Designing a nanobody against a mycobacterial gene activator

The target is a probable hydrogen peroxide-inducible genes activator from Mycobacterium, possibly just one domain of it, and the binder is a nanobody. Every structure here is computed, and every change in binding is a prediction rather than a measurement.

Target sequence: MTDKSYQPTIAGLRAFVAVAEKHHFSGAATSLGVSQSTLSQALSALESGLGVQLVERSTRRVFLTTEGRQLLPRAQAVIEAVTAFTAAAAAPPIRCRAACGWV

Starting nanobody: QVQLQESGGGLVQPGGSLRLSCTASESLDDLNLMGWYRQISGKERELVARIDLWLQKADYSDSVKGRFTITRDNTKNTVYLQMNSLKRGDTAVYYCNAIWYDDDDEEHIWGQGTQVTVSS

Co-folded model of the target and the binder:
Amino acid sequence: MTDKSYQPTIAGLRAFVAVAEKHHFSGAATSLGVSQSTLSQALSALESGLGVQLVERSTRRVFLTTEGRQLLPRAQAVIEAVTAFTAAAAAPPIRCRAACGWV
Amino acid sequence: QVQLQESGGGLVQPGGSLRLSCTASESLDDLNLMGWYRQISGKERELVARIDLWLQKADYSDSVKGRFTITRDNTKNTVYLQMNSLKRGDTAVYYCNAIWYDDDDEEHIWGQGTQVTVSS
Repeated sequence: MTDKSYQPTIAGLRAFVAVAEKHHFSGAATSLGVSQSTLSQALSALESGLGVQLVERSTRRVFLTTEGRQLLPRAQAVIEAVTAFTAAAAAPPIRCRAACGWV
Repeated sequence: QVQLQESGGGLVQPGGSLRLSCTASESLDDLNLMGWYRQISGKERELVARIDLWLQKADYSDSVKGRFTITRDNTKNTVYLQMNSLKRGDTAVYYCNAIWYDDDDEEHIWGQGTQVTVSS
């Protein structure tokens, strides 16, 4: 396979990880600063693109599916890498001896 | 509905070890968190250790960190608390606790408690 038909978004992966961390949709939406409908749409788009269900929803409960449990560590690794990328961009340059002067 | 059966308490000398068990009447996959609280005589129940069954991540109170370890066995629907280097201050009734979420509501299930006594 030389091409991929789907690339997950950061928003979809964040939605999945947030639901897993909070164990419910409302807490996940609050933690991300979005509405529950936005969260649900992002998660549903991820699931549709992957062709698997990650989270099973009943009237009152949320469960991780088998696929959700297996994929969660990989989704967490992606989000951690994104966080590290952003943190590195905010840090001062490591090798700024010539430009920063001597202090 | 979900019931918790605790075992493993007893009398032990300071420096000794005990292992508590808590078996759930349903699969651990149907629960969100499990753990242990304790009630020292004259005090309120306090968290000892908890494992997030989705994240497989354990949290401990500062007073037991490094001495106690919480683990799980999905094949037996059981969570264990290994208690090492026990101190007289660890004497308490230990309660297994399980949590599941009903929409936004946090539902708690409690065991009957098991006495742990650290005394010479």

Residues are numbered sequentially along each chain, not by an antibody scheme. All three of the nanobody's binding loops meet the target. In CDR1, Asp29 pairs with target Arg69, Asp30 makes a backbone hydrogen bond to target Arg61, and Asn32 hydrogen-bonds to target His23. In CDR2, Asp52 bonds to the same histidine, Trp54 lies against target Ala20, His23, Val62, Phe63 and Leu64, and Leu55 rests on target Ala20 and Glu21. In CDR3, Trp100 through Asp104 contact two target loops, at His23 and His24 and at Arg60 and Arg61, along with the helical Ser26.

Each step makes one replacement in the reference, the best design so far, which at first is the starting nanobody.

1. L53I changes a CDR2 leucine that has no steady contact with the target. Where does this variant stand relative to the reference? Result: behind it in predicted binding. The modelled complex no longer settles into a reliable arrangement. Contacts do not explain this, though isoleucine branches closer to the backbone and might disturb the loop carrying Trp54 and Leu55. Leu53 stays.

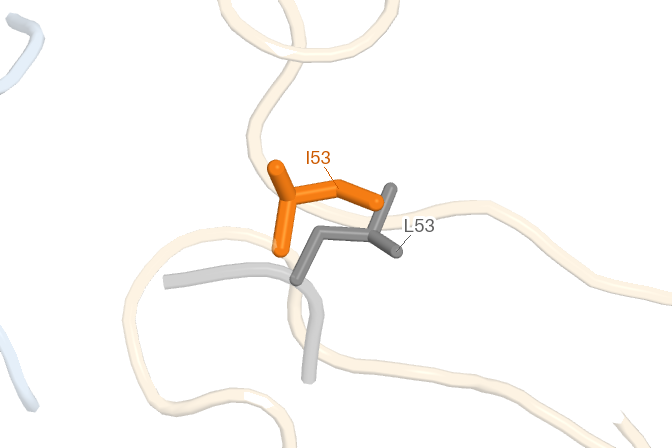
Close-up of L53I, with no target residue near enough to draw; close-ups show the old side chain in gray, the new one in orange and target residues in blue. In every panel, a dashed line is a polar contact in that particular model; the text follows the consensus of the predictions, so the two can differ.

2. D29W replaces the CDR1 aspartate that lies against target Arg69 and forms a salt bridge with it. Is this likely to make the binder stickier? Result: yes, likely much stickier. Trp29 keeps touching Arg69 and also reaches target Leu64, while binder Asp104 trades its hydrogen bond to target Ser26 for contact with target His24. A broad aromatic ring can cover both a leucine and an arginine, which probably outweighs an exposed charge pair. D29W enters the reference.

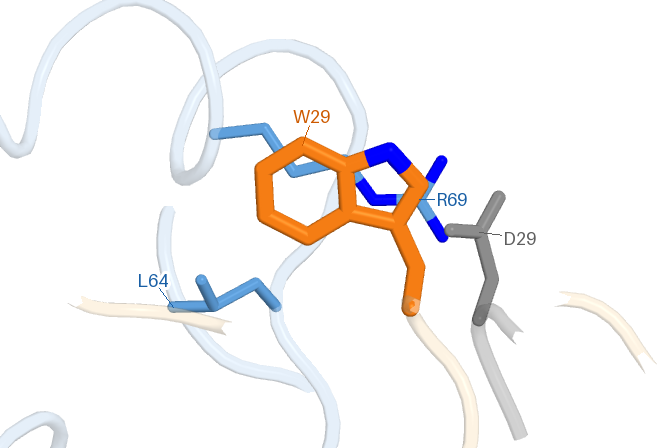
Close-up of D29W with target Leu64 and Arg69.

3. L33F enlarges a CDR1 leucine that makes no lasting target contact. Does this damage the interface? Result: no, binding likely holds about steady. Phe33 touches target His23, and binder Asp104 switches back from target His24 to Ser26. The histidine already has several binder neighbors, so another may add little. The reference keeps Leu33.

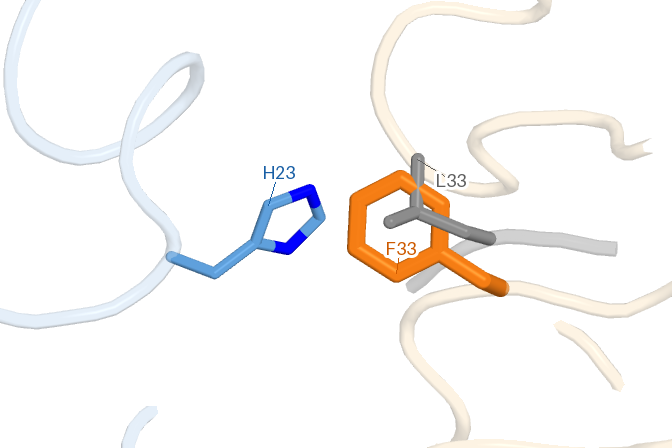
Close-up of L33F with target His23.

4. L55H alters the CDR2 leucine resting on Ala20 and Glu21 of a target helix. Is there any binding benefit? Result: none, it is a large predicted liability. No trustworthy docking emerges, so there are no new contacts to read. Plausibly, the alanine and the carbon stretch of the glutamate suit a nonpolar side chain better than a flat, polar ring. Leu55 remains.

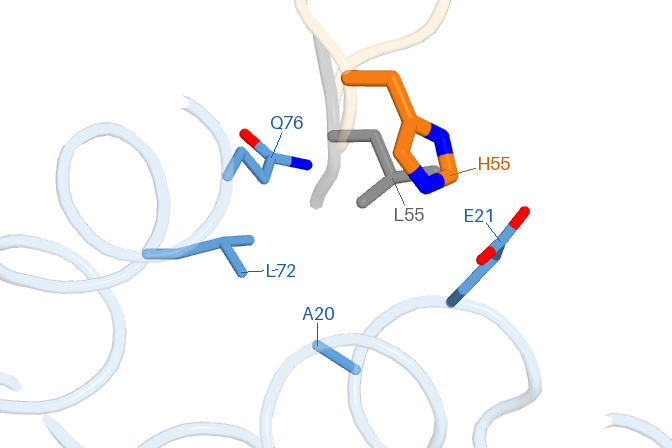
Close-up of L55H with target Ala20, Glu21, Leu72 and Gln76.

5. D102F replaces the CDR3 aspartate that touches target Arg60 and makes a salt bridge to it. In which direction does affinity shift? Result: downward, affinity likely drops. Phe102 lies against target Arg60 and Arg61, binder Asp103 now leans on Arg60 too, and binder Asp104 moves from target His24 to Ser26. The salt bridge is gone, however, and beside two arginines a negative charge seems worth more than added surface. Asp102 is retained.

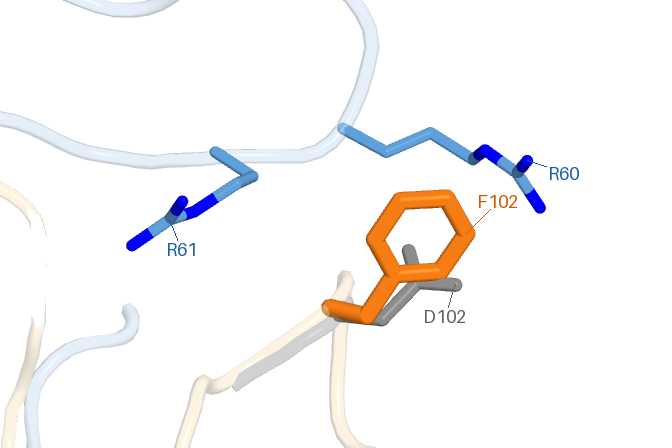
Close-up of D102F with target Arg60 and Arg61.

6. N32S shortens the CDR1 asparagine that touches and hydrogen-bonds to target His23. How does this variant compare with the reference? Result: it is predicted to bind better. Ser32 keeps both interactions, and binder Asp104 regains its bond to target Ser26 while leaving His24. The local contacts do not explain the gain, but a smaller polar group may fit more easily beside the crowded histidine. The reference now carries D29W+N32S.

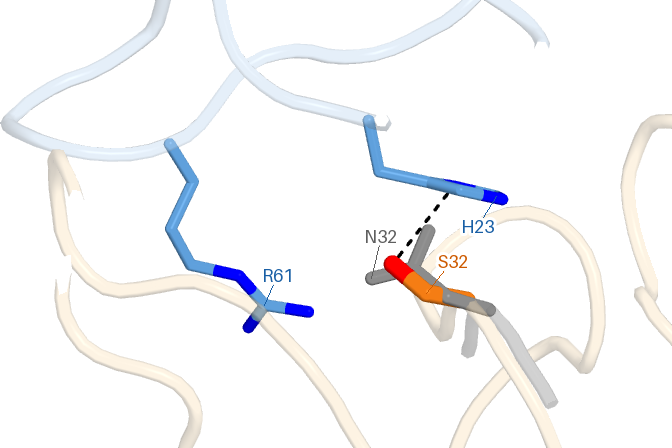
Close-up of N32S with target His23 and Arg61.

7. W29D restores the original CDR1 aspartate in place of the tryptophan covering target Leu64 and Arg69. Should the binder become stickier? Result: no, likely less sticky. Asp29 touches Arg69 and forms both a salt bridge and a backbone hydrogen bond with it, yet loses Leu64. With Ser32 present, as without it, aromatic coverage appears more valuable here than charge. Trp29 stays.

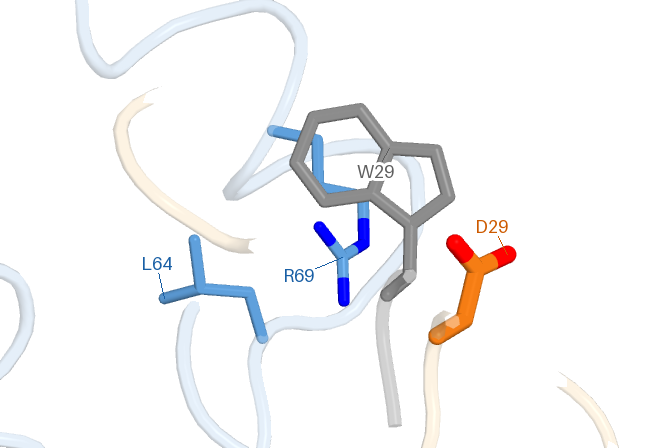
Close-up of W29D with target Leu64 and Arg69.

8. D52G removes the side chain of the CDR2 aspartate that sits against target His23 and hydrogen-bonds to it. Does the interface take any harm? Result: yes, binding likely suffers badly. Gly52 has no steady target contact. Other binder residues gain some: Ser32 makes a backbone hydrogen bond to target His23, Leu55 reaches target Leu72, and Lys57 pairs with target Glu21. These do not compensate, which suggests that the aspartate anchors the histidine. Asp52 is kept.

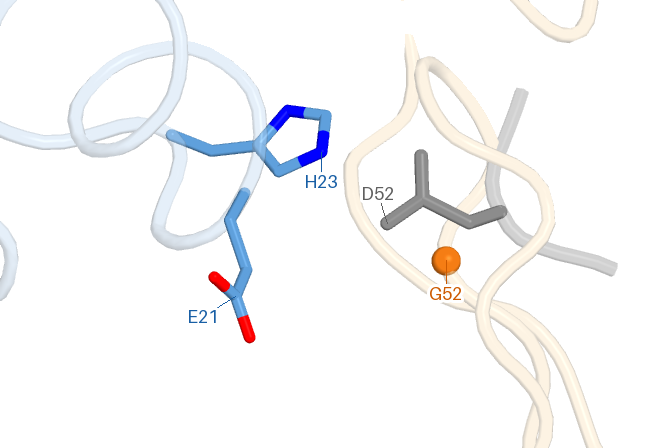
Close-up of D52G with target Glu21 and His23.

9. D104Y puts tyrosine in place of the CDR3 aspartate hydrogen-bonded to target Ser26. Does binding gain anything? Result: no, the predicted cost is large. Tyr104 finds no lasting hold on the target. Although it has a hydroxyl, that group sits at the end of a long, rigid side chain, probably ill placed for the serine. Asp104 remains.

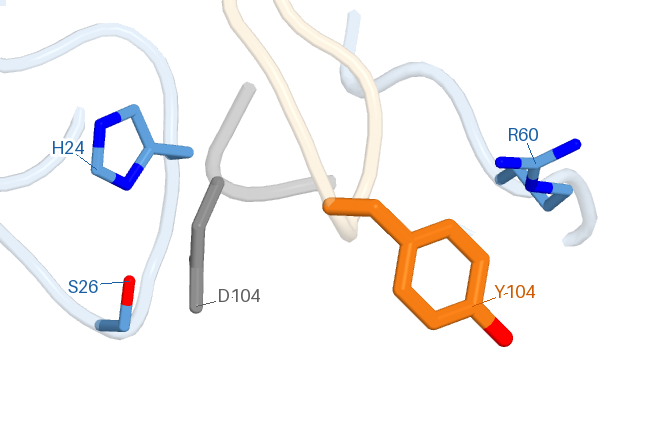
Close-up of D104Y with target His24, Ser26 and Arg60.

10. D30E lengthens a CDR1 aspartate that touches target Phe63 and makes a backbone hydrogen bond to target Arg61. Which way does affinity move? Result: neither way, affinity is likely about unchanged. Glu30 keeps the backbone bond but loses Phe63, and binder Asp104 lets go of target Ser26. A bond through the backbone depends little on the side chain, which may explain the tolerance. The reference keeps Asp30.

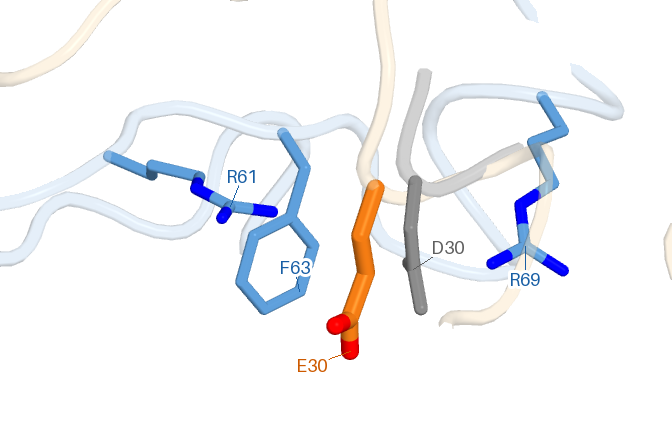
Close-up of D30E with target Arg61, Phe63 and Arg69.

11. Y101L replaces the CDR3 tyrosine lying against target His23 and His24. Where does this leave the variant relative to the reference? Result: far behind in predicted binding. The nanobody can no longer be placed on the target with confidence. Leucine is hydrophobic but lacks a flat ring and a hydroxyl, so the two histidines probably need more than a greasy neighbor. Tyr101 stays.

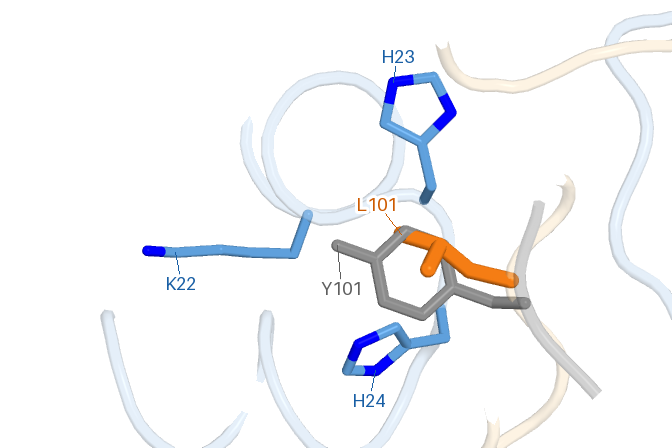
Close-up of Y101L with target Lys22, His23 and His24.

12. D104H substitutes histidine for the CDR3 aspartate that hydrogen-bonds to target Ser26. Is a stickier binder likely? Result: no, likely far less sticky. His104 only grazes the serine. Histidine can form hydrogen bonds in principle, but like tyrosine it may lack the shape or charge that lets aspartate do so here. Asp104 is retained.

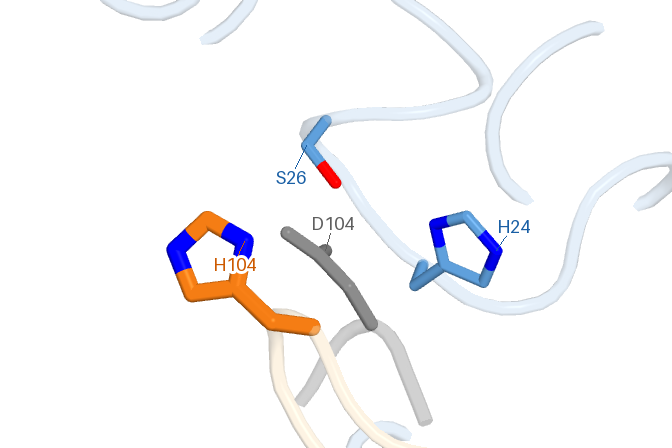
Close-up of D104H with target His24 and Ser26.

13. D103W changes a CDR3 aspartate that rests on target Arg60 and shares a backbone-to-backbone hydrogen bond with it. Is the interface damaged? Result: yes, binding likely suffers. Trp103 meets target Phe25 but gives up both Arg60 contacts. Binder Asp104 gains a bond to the backbone of target Ser26, and binder Asp30 loses target Phe63. Losing a backbone bond suggests that the bulky ring shifts the loop, at a cost the new contact cannot repay. Asp103 remains.

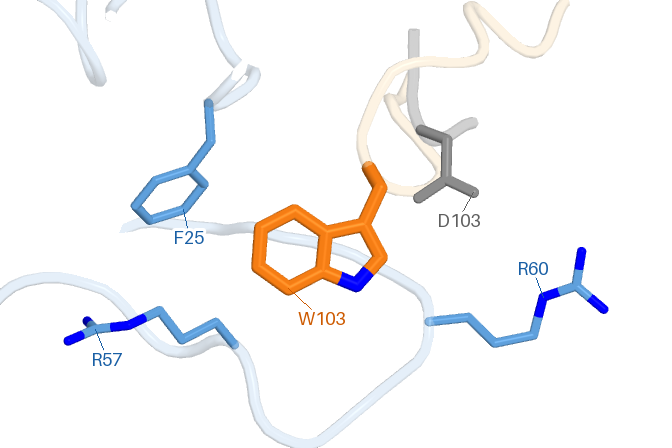
Close-up of D103W with target Phe25, Arg57 and Arg60.

14. D52W puts tryptophan where the CDR2 aspartate touches and hydrogen-bonds to target His23. Does this bring any benefit? Result: none, it is a severe predicted liability. The binding arrangement becomes uncertain. Since both glycine and tryptophan fare poorly, the position seems to need a compact hydrogen-bonding group, which neither supplies. Asp52 stays.

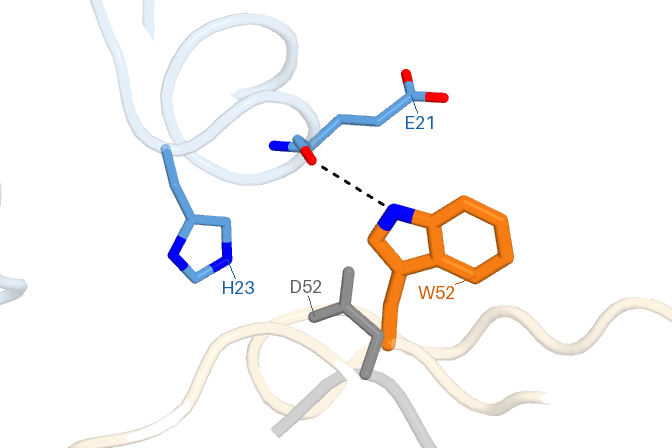
Close-up of D52W with target Glu21 and His23.

15. S32K replaces the CDR1 serine that touches and hydrogen-bonds to target His23. In which direction is affinity expected to go? Result: sharply downward. The modelled complex has no dependable orientation. Serine outperforms asparagine and lysine falls far below serine, a trend consistent with limited room, though a positive charge near the target's basic residues could also hurt. Ser32 is kept.

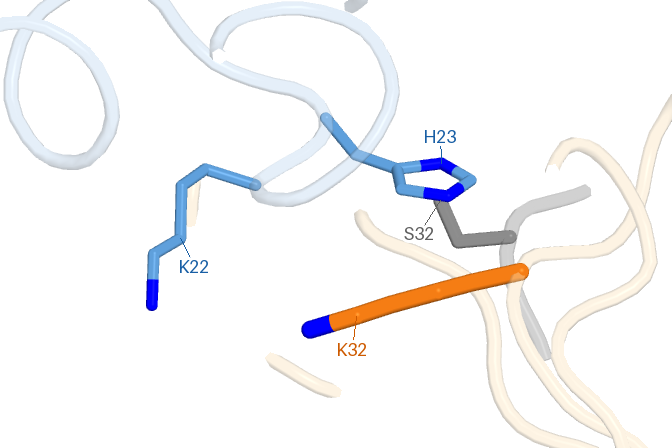
Close-up of S32K with target Lys22 and His23.

16. D102E lengthens the CDR3 aspartate that lies against target Arg60 and pairs with its charge. Where does this variant stand against the reference? Result: ahead in predicted binding. Glu102 keeps the salt bridge to Arg60 and now rests on target Arg61, while binder Asp104 settles against target His24 and Ser26. Phenylalanine also reaches Arg61 but lacks the charge, so glutamate probably succeeds by offering both reach and charge. The reference becomes D29W+N32S+D102E.

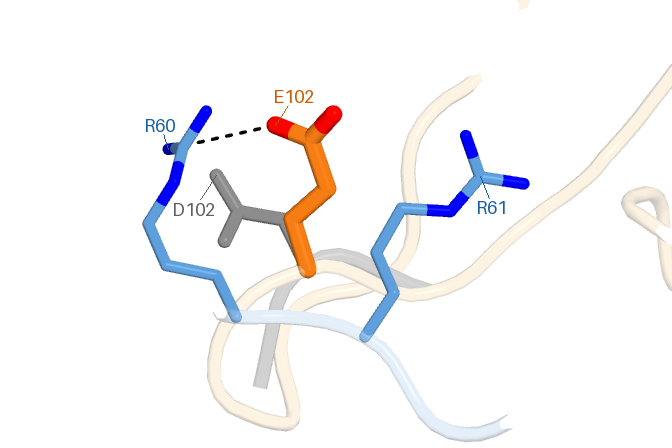
Close-up of D102E with target Arg60 and Arg61.

17. D104L replaces the CDR3 aspartate that now touches target His24 and Ser26 and hydrogen-bonds to the serine. Is the binder likely to grow stickier? Result: no, likely less sticky. Leu104 keeps only His24. Tyrosine, histidine and leucine all forfeit the serine bond, but that bond also comes and goes in other steps without tracking the outcome, so aspartate's small size and charge may matter as well. Asp104 stays.

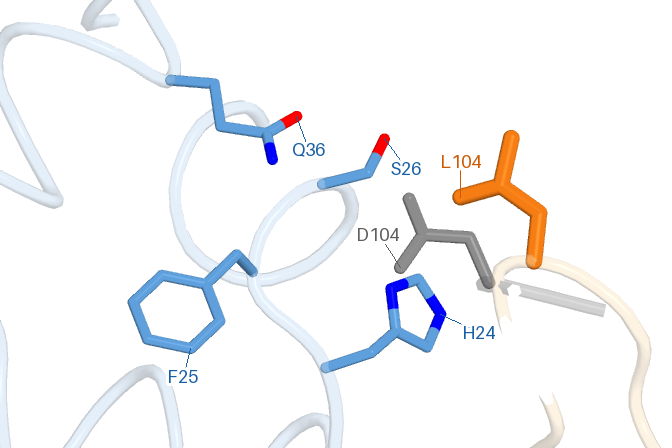
Close-up of D104L with target His24, Phe25, Ser26 and Gln36.

18. Y101P puts proline in place of the CDR3 tyrosine resting on target His23 and His24. Does this damage the interface? Result: yes, binding likely suffers greatly. No convincing bound arrangement remains. Proline may distort the loop, but leucine also fares very poorly, so loss of the tyrosine side chain is the simpler inference. Tyr101 remains.

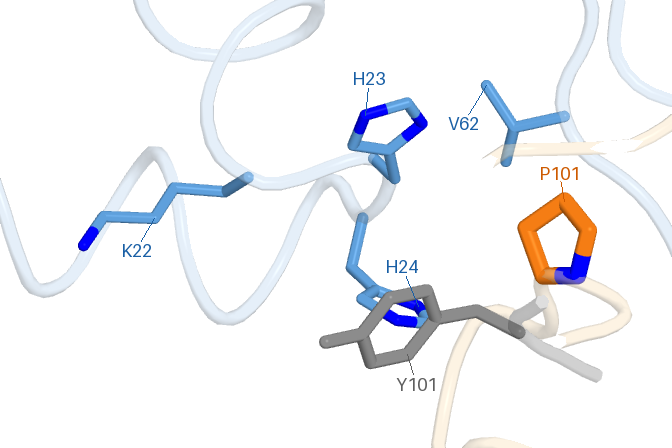
Close-up of Y101P with target Lys22, His23, His24 and Val62.

The best design overall is D29W+N32S+D102E, predicted to bind far better than the starting nanobody, with a confidently modelled interface.

Final nanobody: QVQLQESGGGLVQPGGSLRLSCTASESLWDLSLMGWYRQISGKERELVARIDLWLQKADYSDSVKGRFTITRDNTKNTVYLQMNSLKRGDTAVYYCNAIWYEDDDEEHIWGQGTQVTVSS

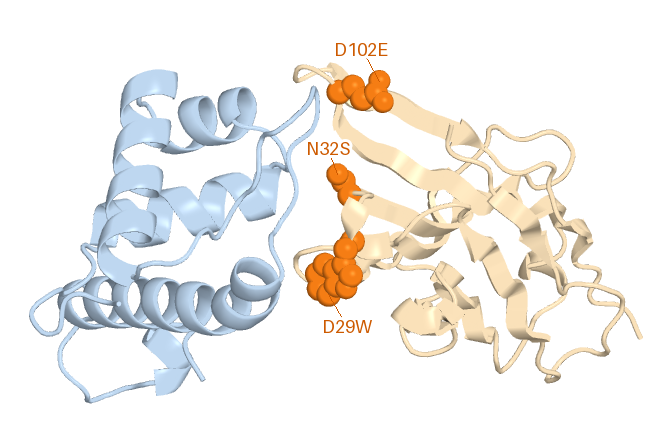
The whole final complex, with the target in pale blue, the binder in pale orange and the side chains that differ from the start as orange spheres.

What does this target want from a binder? The predictions favor a close fit around target His23, with a small polar serine at binder position 32, aspartate at 52 and tyrosine at 101, whose ring also meets target His24. Beside these, they favor leucine at binder position 55 against target Ala20 and Glu21. Binder Trp54 and Trp100 contact the target from start to finish, but neither is tested.

At target Arg60 and Arg61, the predictions favor acidic partners. Glutamate does best of the residues tried at binder position 102, and in the final model binder Asp103 also pairs with Arg60 and binder Glu26 with Arg61. Aspartate is preferred at binder position 104, beside target Ser26. Target Arg69 is different: there the predictions favor tryptophan over aspartate at binder position 29, and the ring stays on Arg69 in the final model even without a steady contact to target Leu64.

The predictions argue against bulky residues at binder positions 32 and 52, glycine at 52, histidine at 55, loss of the tyrosine at 101, and trading the acids at 102 to 104 for aromatic or greasy side chains. Even binder Leu53, with no steady target contact, is better left as it is than changed to isoleucine, whereas positions 30 and 33 tolerate the replacements tried without predicted gain.